Nanobody variants against a DUF7673 domain-containing protein

The target was a DUF7673 domain-containing protein from Pseudomonadota, possibly one domain of a longer chain. Its sequence: MIPGTSATTPPQRRPVILHVSFDEAGAAIGRLLAIAMPPTRAAETGASWKVADFLLAWWNGDECGHFPIIHLCNVDAVIAEDMLTIMAYLAQESTTYADAWGYRDAMGDLWVRYRGDPAEAV

The site spanned a helical surface and the C-terminal tail. The starting nanobody: QVQLQESGGGLVQAGGSLRLSCTTSGFTSKSYVISWFRQAPGEEREFVGRILSFSGWTRYADSVKGRFTISRDNAKNTFYLQMNSLKTEDTAVYYCAAVESYSPDVYWGQGTQVTVSS

The two are predicted to dock like this:
Amino acid sequence: MIPGTSATTPPQRRPVILHVSFDEAGAAIGRLLAIAMPPTRAAETGASWKVADFLLAWWNGDECGHFPIIHLCNVDAVIAEDMLTIMAYLAQESTTYADAWGYRDAMGDLWVRYRGDPAEAV
Amino acid sequence: QVQLQESGGGLVQAGGSLRLSCTTSGFTSKSYVISWFRQAPGEEREFVGRILSFSGWTRYADSVKGRFTISRDNAKNTFYLQMNSLKTEDTAVYYCAAVESYSPDVYWGQGTQVTVSS
Repeated sequence: MIPGTSATTPPQRRPVILHVSFDEAGAAIGRLLAIAMPPTRAAETGASWKVADFLLAWWNGDECGHFPIIHLCNVDAVIAEDMLTIMAYLAQESTTYADAWGYRDAMGDLWVRYRGDPAEAV
Repeated sequence: QVQLQESGGGLVQAGGSLRLSCTTSGFTSKSYVISWFRQAPGEEREFVGRILSFSGWTRYADSVKGRFTISRDNAKNTFYLQMNSLKTEDTAVYYCAAVESYSPDVYWGQGTQVTVSS
């Protein structure tokens, strides 16, 4: 028996979510979209593909693919910071999609580029 | 194997309307895009519009925006291109194409002729 663990009750856990404003989340999404959608396909990088996976997993993970968490170690710190900013916003709000910031068309274009559009198909 | 067949092309007067159909089969993914393209003689193939299978998200070329609409039937195997306010410059062979998520393959229909007379 271990009555000693009852003598040191763990602190009550409170949800502590960093506050992220609607505008801060929108700016982070916009920066990530620019990284995933450079002016040419030739300007895409390994970070471009990881950012696309992140944004599409948020849009619809069942239909748009998944984002392996380990990729946070494989992007620049400023990119990882934007990803965390978006996740913090989503954790404090009910279901929110890119449409709320006017990014619906950009997300559709993102899907076409990274999921459904080999170079010769457009 | 994904298969596409266009139908509904024909002759129509300027200002008129026409609806094309793209009948599809053989998708292995629920996530794919259907795109409409057109090609006039001596011209390069031109993007017209597209629809995502899972969300109904659509995008149109500026030249057709507000006049053309893409939709899908209730059985989910036929896609439509509704063309309104047709102009003579809309005369072309119209193609539907499909790309499945994560697939390198593009599937094309055979095309259907649309001719808009003045």

On the target, W59 and W111 offered aromatic surface, D62, E63, D105 and D109 carried negative charge, and R104 and R115 carried positive charge. Its tail added nonpolar P118, A121 and V122. Nothing here was measured; every structure and outcome was computed. Each variant was compared with the baseline, the best design up to that point.

The first variant combined K30S in CDR1 with R59K in CDR2. Binder K30 had only grazed target E63, while R59 lay against target D109 and formed a salt bridge with it. Predicted affinity was much higher, and both swaps entered the baseline. S30 hydrogen-bonded to target E63, and K59 kept the salt bridge. A short hydroxyl side chain may suit that carboxylate better than a long, flexible lysine, although neither swap could be credited alone.

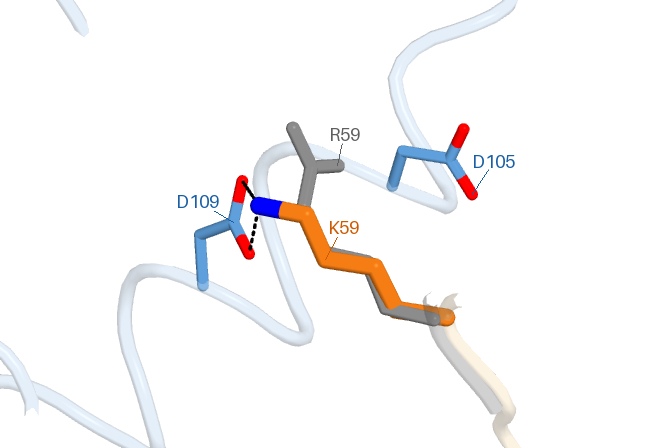
R59K beside target D105 and D109, with the old side chain in gray, the new one in orange and target residues in blue. Throughout, dashed lines are the polar contacts of just the one model drawn; the discussion ignores those that don't recur across predictions.

S30K was then paired with Y102R in CDR3. Binder S30 had its hydrogen bond to target E63, and Y102 rested on target R115, bonding to it backbone to backbone and through a further hydrogen bond. The pair was predicted to be very harmful. K30 scarcely reached the glutamate. R102 kept the backbone bond and packing but lost the other bond and put a positive charge beside target R115. Lost bonds and repulsion may both have contributed.

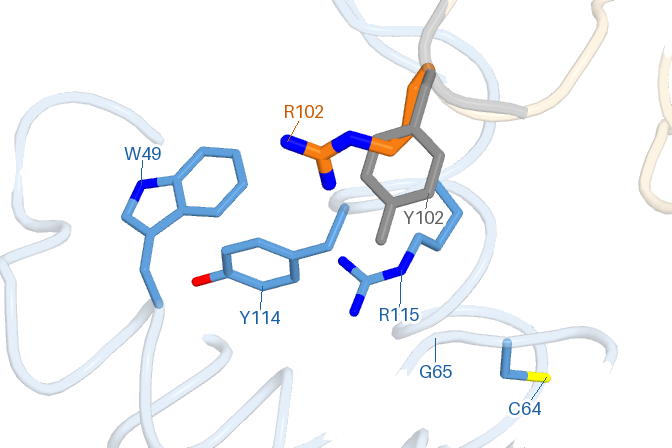
Y102R with target W49, C64, G65, Y114 and R115.

Another variant carried S31L in CDR1 and E100Q in CDR3. Binder S31 had hydrogen-bonded to both the backbone and side chain of target E63, whereas E100 only brushed target R115 and G116. By the model, this variant was far less likely to bind. It could not be placed reliably on the target. Leucine lacks serine's hydroxyl, a plausible cause, but its effect was not separated from that of E100Q.

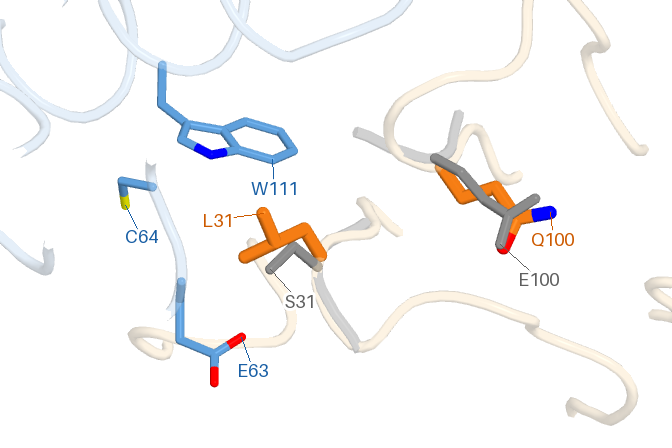
S31L and E100Q with target E63, C64 and W111.

T58Y changed a CDR2 threonine that had made only marginal contact with target R104 and D105. The swap was expected to reduce affinity, and threonine stayed. Y58 leaned on target R104 and hydrogen-bonded to it through its own backbone, apparent gains that did not explain the result.

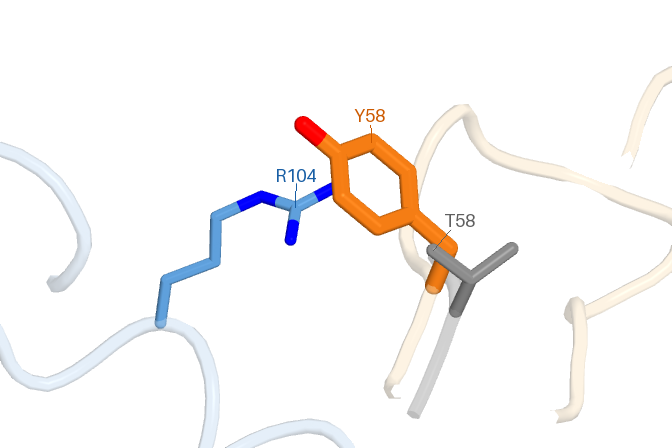
T58Y beside target R104.

Also in CDR2, S55Y replaced a serine in light contact with target W59. Predicted affinity was much lower. No dependable binding arrangement emerged, which suggested that a large, rigid ring did not fit this part of the loop against the target.

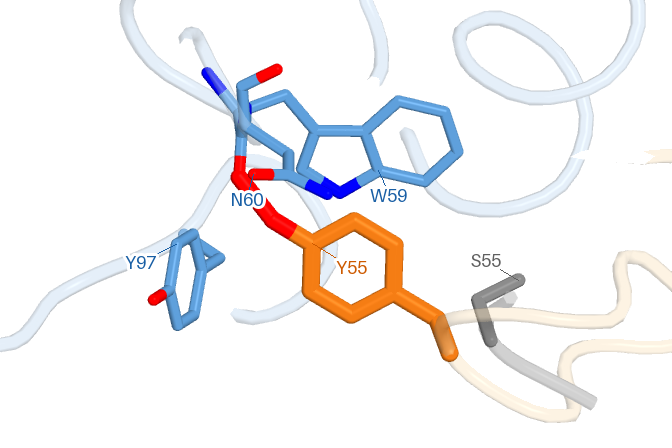
S55Y with target W59, N60 and Y97.

In CDR3, S101K replaced a serine that sat against target W111. The swap was predicted to be helpful and joined the baseline. K101 lay against both W111 and R115 of the target. Its longer hydrocarbon stem probably covered more surface, and its charge may have suited the nearby target acids D62 and E63.

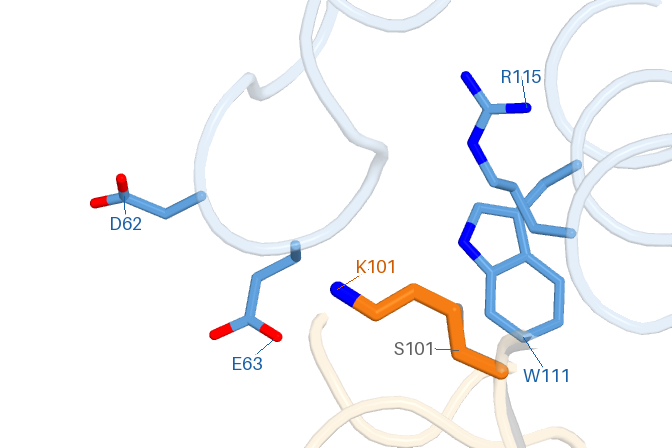
S101K with target D62, E63, W111 and R115.

D105S removed a charge from the binder's CDR3, where the aspartate had just skimmed target P118. It was predicted to be harmless but brought no clear gain, so the baseline kept aspartate. The serine made no lasting contact with the target, consistent with a position at the margin of the interface.

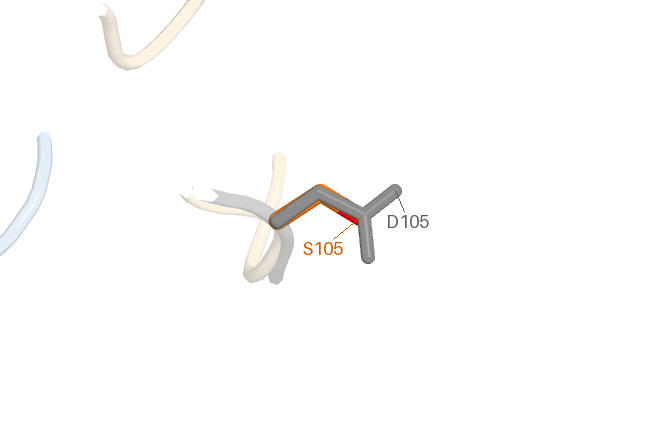
The binder's D105S swap, with no target residue close enough to be drawn.

Next door, P104E replaced a binder proline that also only grazed target P118. The variant was far less likely to bind, by the model, and had no trustworthy placement. So faint a contact did not account for the loss. Proline may have held CDR3 in shape, or the added negative charge may have been unfavorable.

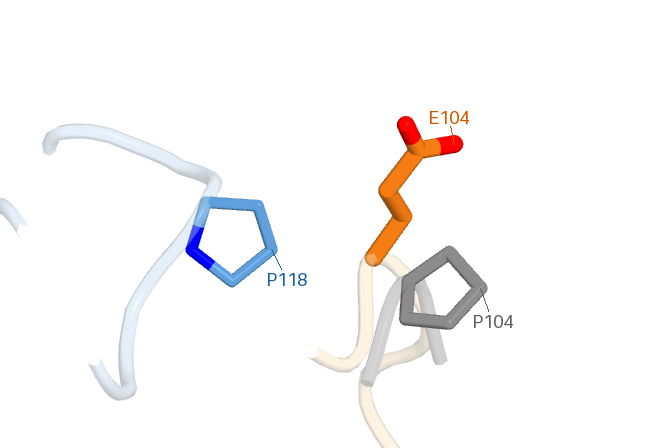
P104E beside target P118.

S55N returned to the CDR2 serine at the edge of target W59. This swap was expected to enhance affinity and was carried into the baseline. N55 settled against target W59 and made a backbone hydrogen bond to target R104. Elsewhere, binder S31 gained packing against target E63, while binder F54 lost its contact with target W59 and binder G56 lost its backbone bond to target R104. Asparagine may have been large enough to reach the tryptophan without the crowding suspected for tyrosine, and it readily adopts the backbone shapes found in turns.

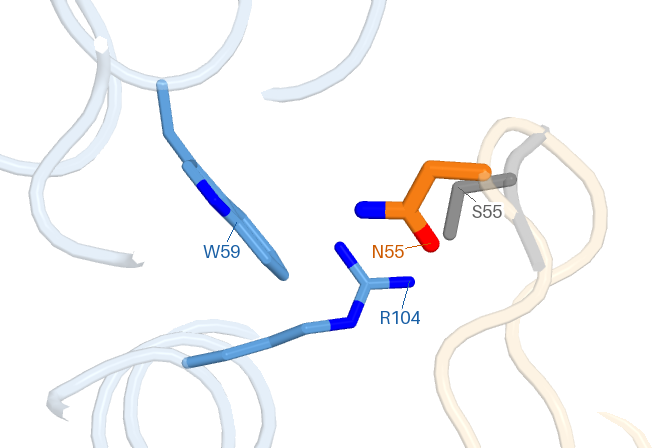
S55N with target W59 and R104.

S30H was combined with R50W in CDR2. Binder S30 had bonded to target E63. R50, which lay against target V112 in the starting design, hydrogen-bonded to the backbone of target A121 in this baseline. Predicted affinity was much lower. The model gave no convincing complex. Either ring could have disrupted a polar contact, one at the acidic patch and the other at the tail, and their effects could not be told apart.

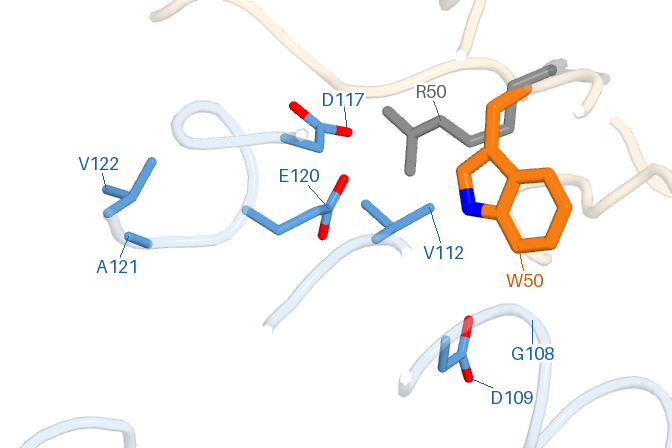
R50W with nearby target residues, including V112, D117, A121 and V122.

L52F and F54Y enlarged two hydrophobic CDR2 residues. Binder L52 had nestled against target W59 and W111, and F54 against target E63, C64 and W111. Together the swaps were predicted to be very harmful. The nanobody's position became uncertain. The surface around the tryptophans may have had little room for an extra ring or hydroxyl, though either swap could have been responsible.

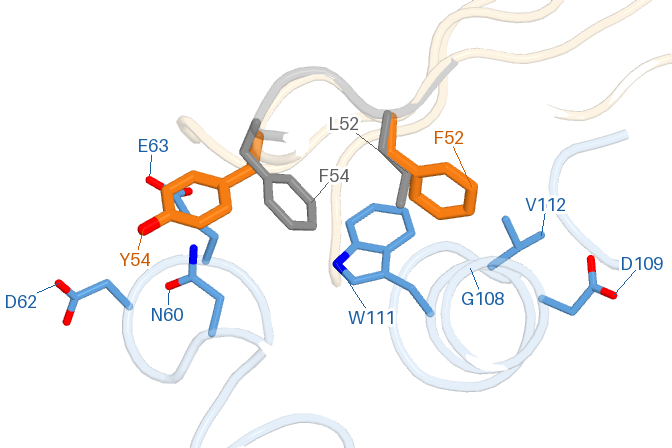
L52F and F54Y laid onto the earlier design's pose, with target residues including N60, E63, W111 and V112.

R50Y altered only the binder arginine that bonded to the backbone of target A121. It was expected to reduce affinity greatly. The nanobody shifted, with Y50 lying against target W111, P118 and A119 and hydrogen-bonding to target D117. Binder V33, F47 and F54 gained contacts with target P118, A119 and W59, respectively. However, binder S31 lost its packing on target E63 and its bond to that residue's backbone, and F54 left target W111. The new contacts, mostly along the tail, apparently did not repay the loss of established ones.

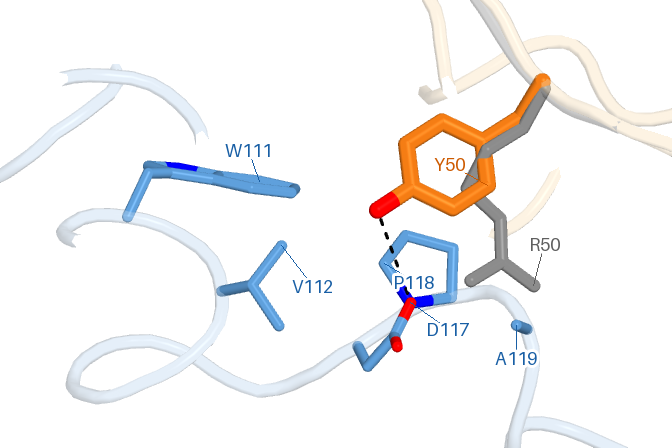
R50Y with target W111, V112, D117, P118 and A119, the old binder laid onto the new pose.

Y102K replaced the CDR3 tyrosine that lay along target R115 and hydrogen-bonded to it. Predicted affinity was much lower. K102 retained only the bond between the backbones, and binder R50 lost its bond to target A121. As with arginine earlier, a cation seemed a poor partner for target R115, whereas tyrosine offered a flat ring and a hydroxyl without repulsion.

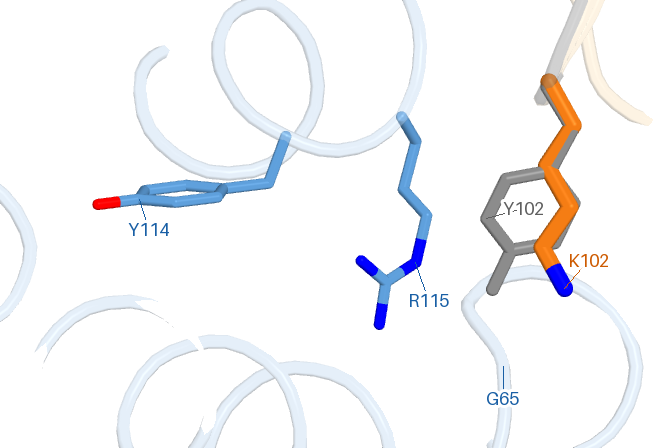
Y102K with target G65, Y114 and R115.

L52I came together with N55F. Binder L52 had touched target W59 and W111, while N55 touched target W59 and bonded through its backbone to target R104. By the model, binding was far less likely. There was no reliable arrangement from which to read contacts. An aromatic ring at position 55 echoed S55Y, but isoleucine's different branching could also have spoiled the fit.

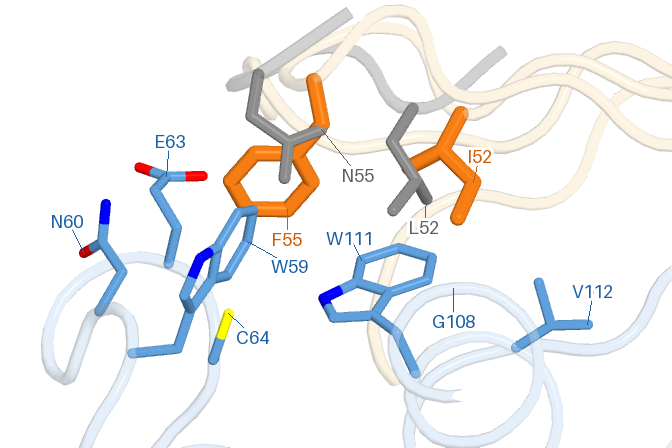
L52I and N55F with target residues including W59, N60, W111 and V112.

L52V, on its own, shortened the binder leucine that spanned target W59 and W111. The swap was predicted to be very harmful, and the model could not settle on a complex. Valine is still hydrophobic, so leucine's reach and shape probably mattered, a reading also consistent with the paired variants carrying phenylalanine or isoleucine here.

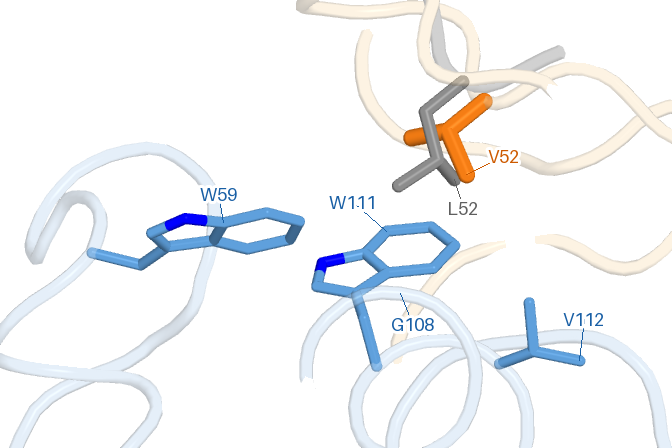
L52V with target W59, G108, W111 and V112.

S31L was next paired with K101R. Binder S31 had been pressed against target E63 and bonded to its backbone and side chain. In this baseline, K101 hydrogen-bonded to the backbone of target D62 as well as touching target W111 and R115. The pair was expected to reduce affinity sharply. No credible placement was found. Both variants containing S31L fared this way, which cast suspicion on the leucine but left arginine's own effect unknown.

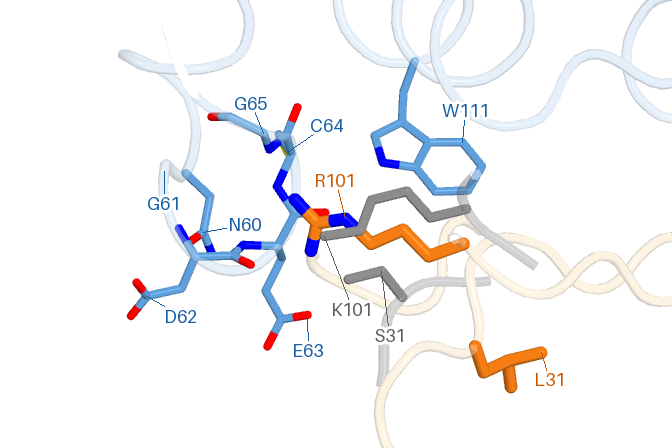
S31L and K101R laid onto the earlier design's pose, with target residues including D62, E63, C64 and W111.

K101D reversed the charge of the binder lysine that contacted target D62, W111 and R115. Predicted affinity was much lower. D101 kept only the contact with target W111. Binder W57 gained a hydrogen bond to target D105, but S31 lost its packing against target E63 and R50 its bond to target A121. Aspartate probably lacked lysine's reach and was repelled by target D62 and E63.

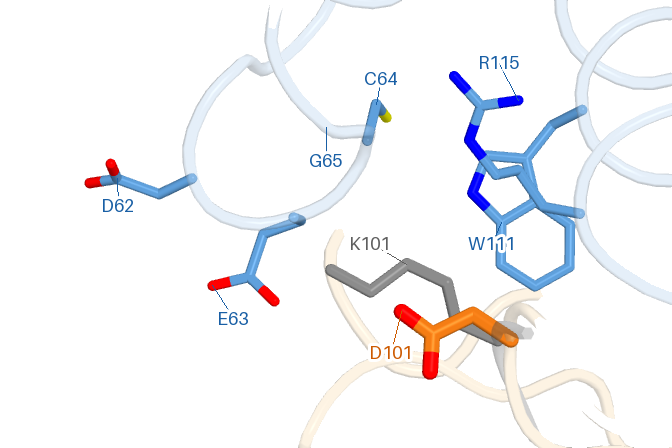
K101D with target residues including D62, E63, W111 and R115.

W57S in CDR2 was combined with S103N in CDR3. Binder W57 had covered target W59, R104, D105, G108 and D109 and bonded to the backbone of target R104, while S103 merely brushed target G116 and P118. The variant was far less likely to bind, by the model. Its position on the target was unresolved. Loss of the broad tryptophan ring was the likelier cause, although S103N was not tested alone.

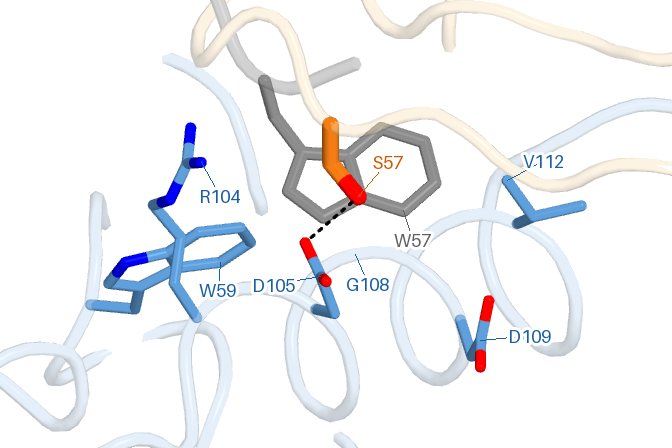
W57S with target W59, R104, D105, G108, D109 and V112.

The best design overall carried K30S, S55N, R59K and S101K. Its interface was modelled with confidence, and its predicted affinity was much higher than that of the starting nanobody. Its sequence: QVQLQESGGGLVQAGGSLRLSCTTSGFTSSSYVISWFRQAPGEEREFVGRILSFNGWTKYADSVKGRFTISRDNAKNTFYLQMNSLKTEDTAVYYCAAVEKYSPDVYWGQGTQVTVSS

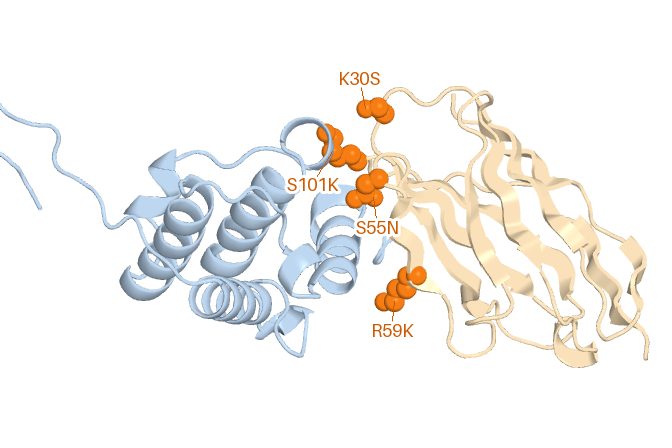
The whole final complex, with the target in pale blue, the binder in pale orange and the side chains that differ from the start as orange spheres.

The predictions favored a binder with a closely fitted hydrophobic center. Binder L52 met both target tryptophans, V33 and F54 added to the cover of target W111, and the broad ring of W57 lay along the target helix from R104 to D109. Around that center, the preferred design had small hydroxyl side chains at binder positions 30 and 31 for target E63, asparagine at 55 beside target W59, and a positive charge at 59 for target D109. In CDR3, the model favored lysine at 101, reaching target D62, W111 and R115, and tyrosine at 102 against target R115. The target's tail was met by a hydrogen bond from binder R50 and by the nonpolar side chains of binder F37, V99, V106 and W108.

On the binder, the predictions disfavored aromatic rings at 50 and 55, tyrosine at 58, a shorter side chain at 52, an acid at 101, a positive charge at 102 and glutamate in place of P104. Evidence from paired swaps also argued, less directly, against leucine at 31 and against shrinking W57. Binder position 105 tolerated serine, whereas at the center even the conservative change from leucine to valine carried a large predicted cost.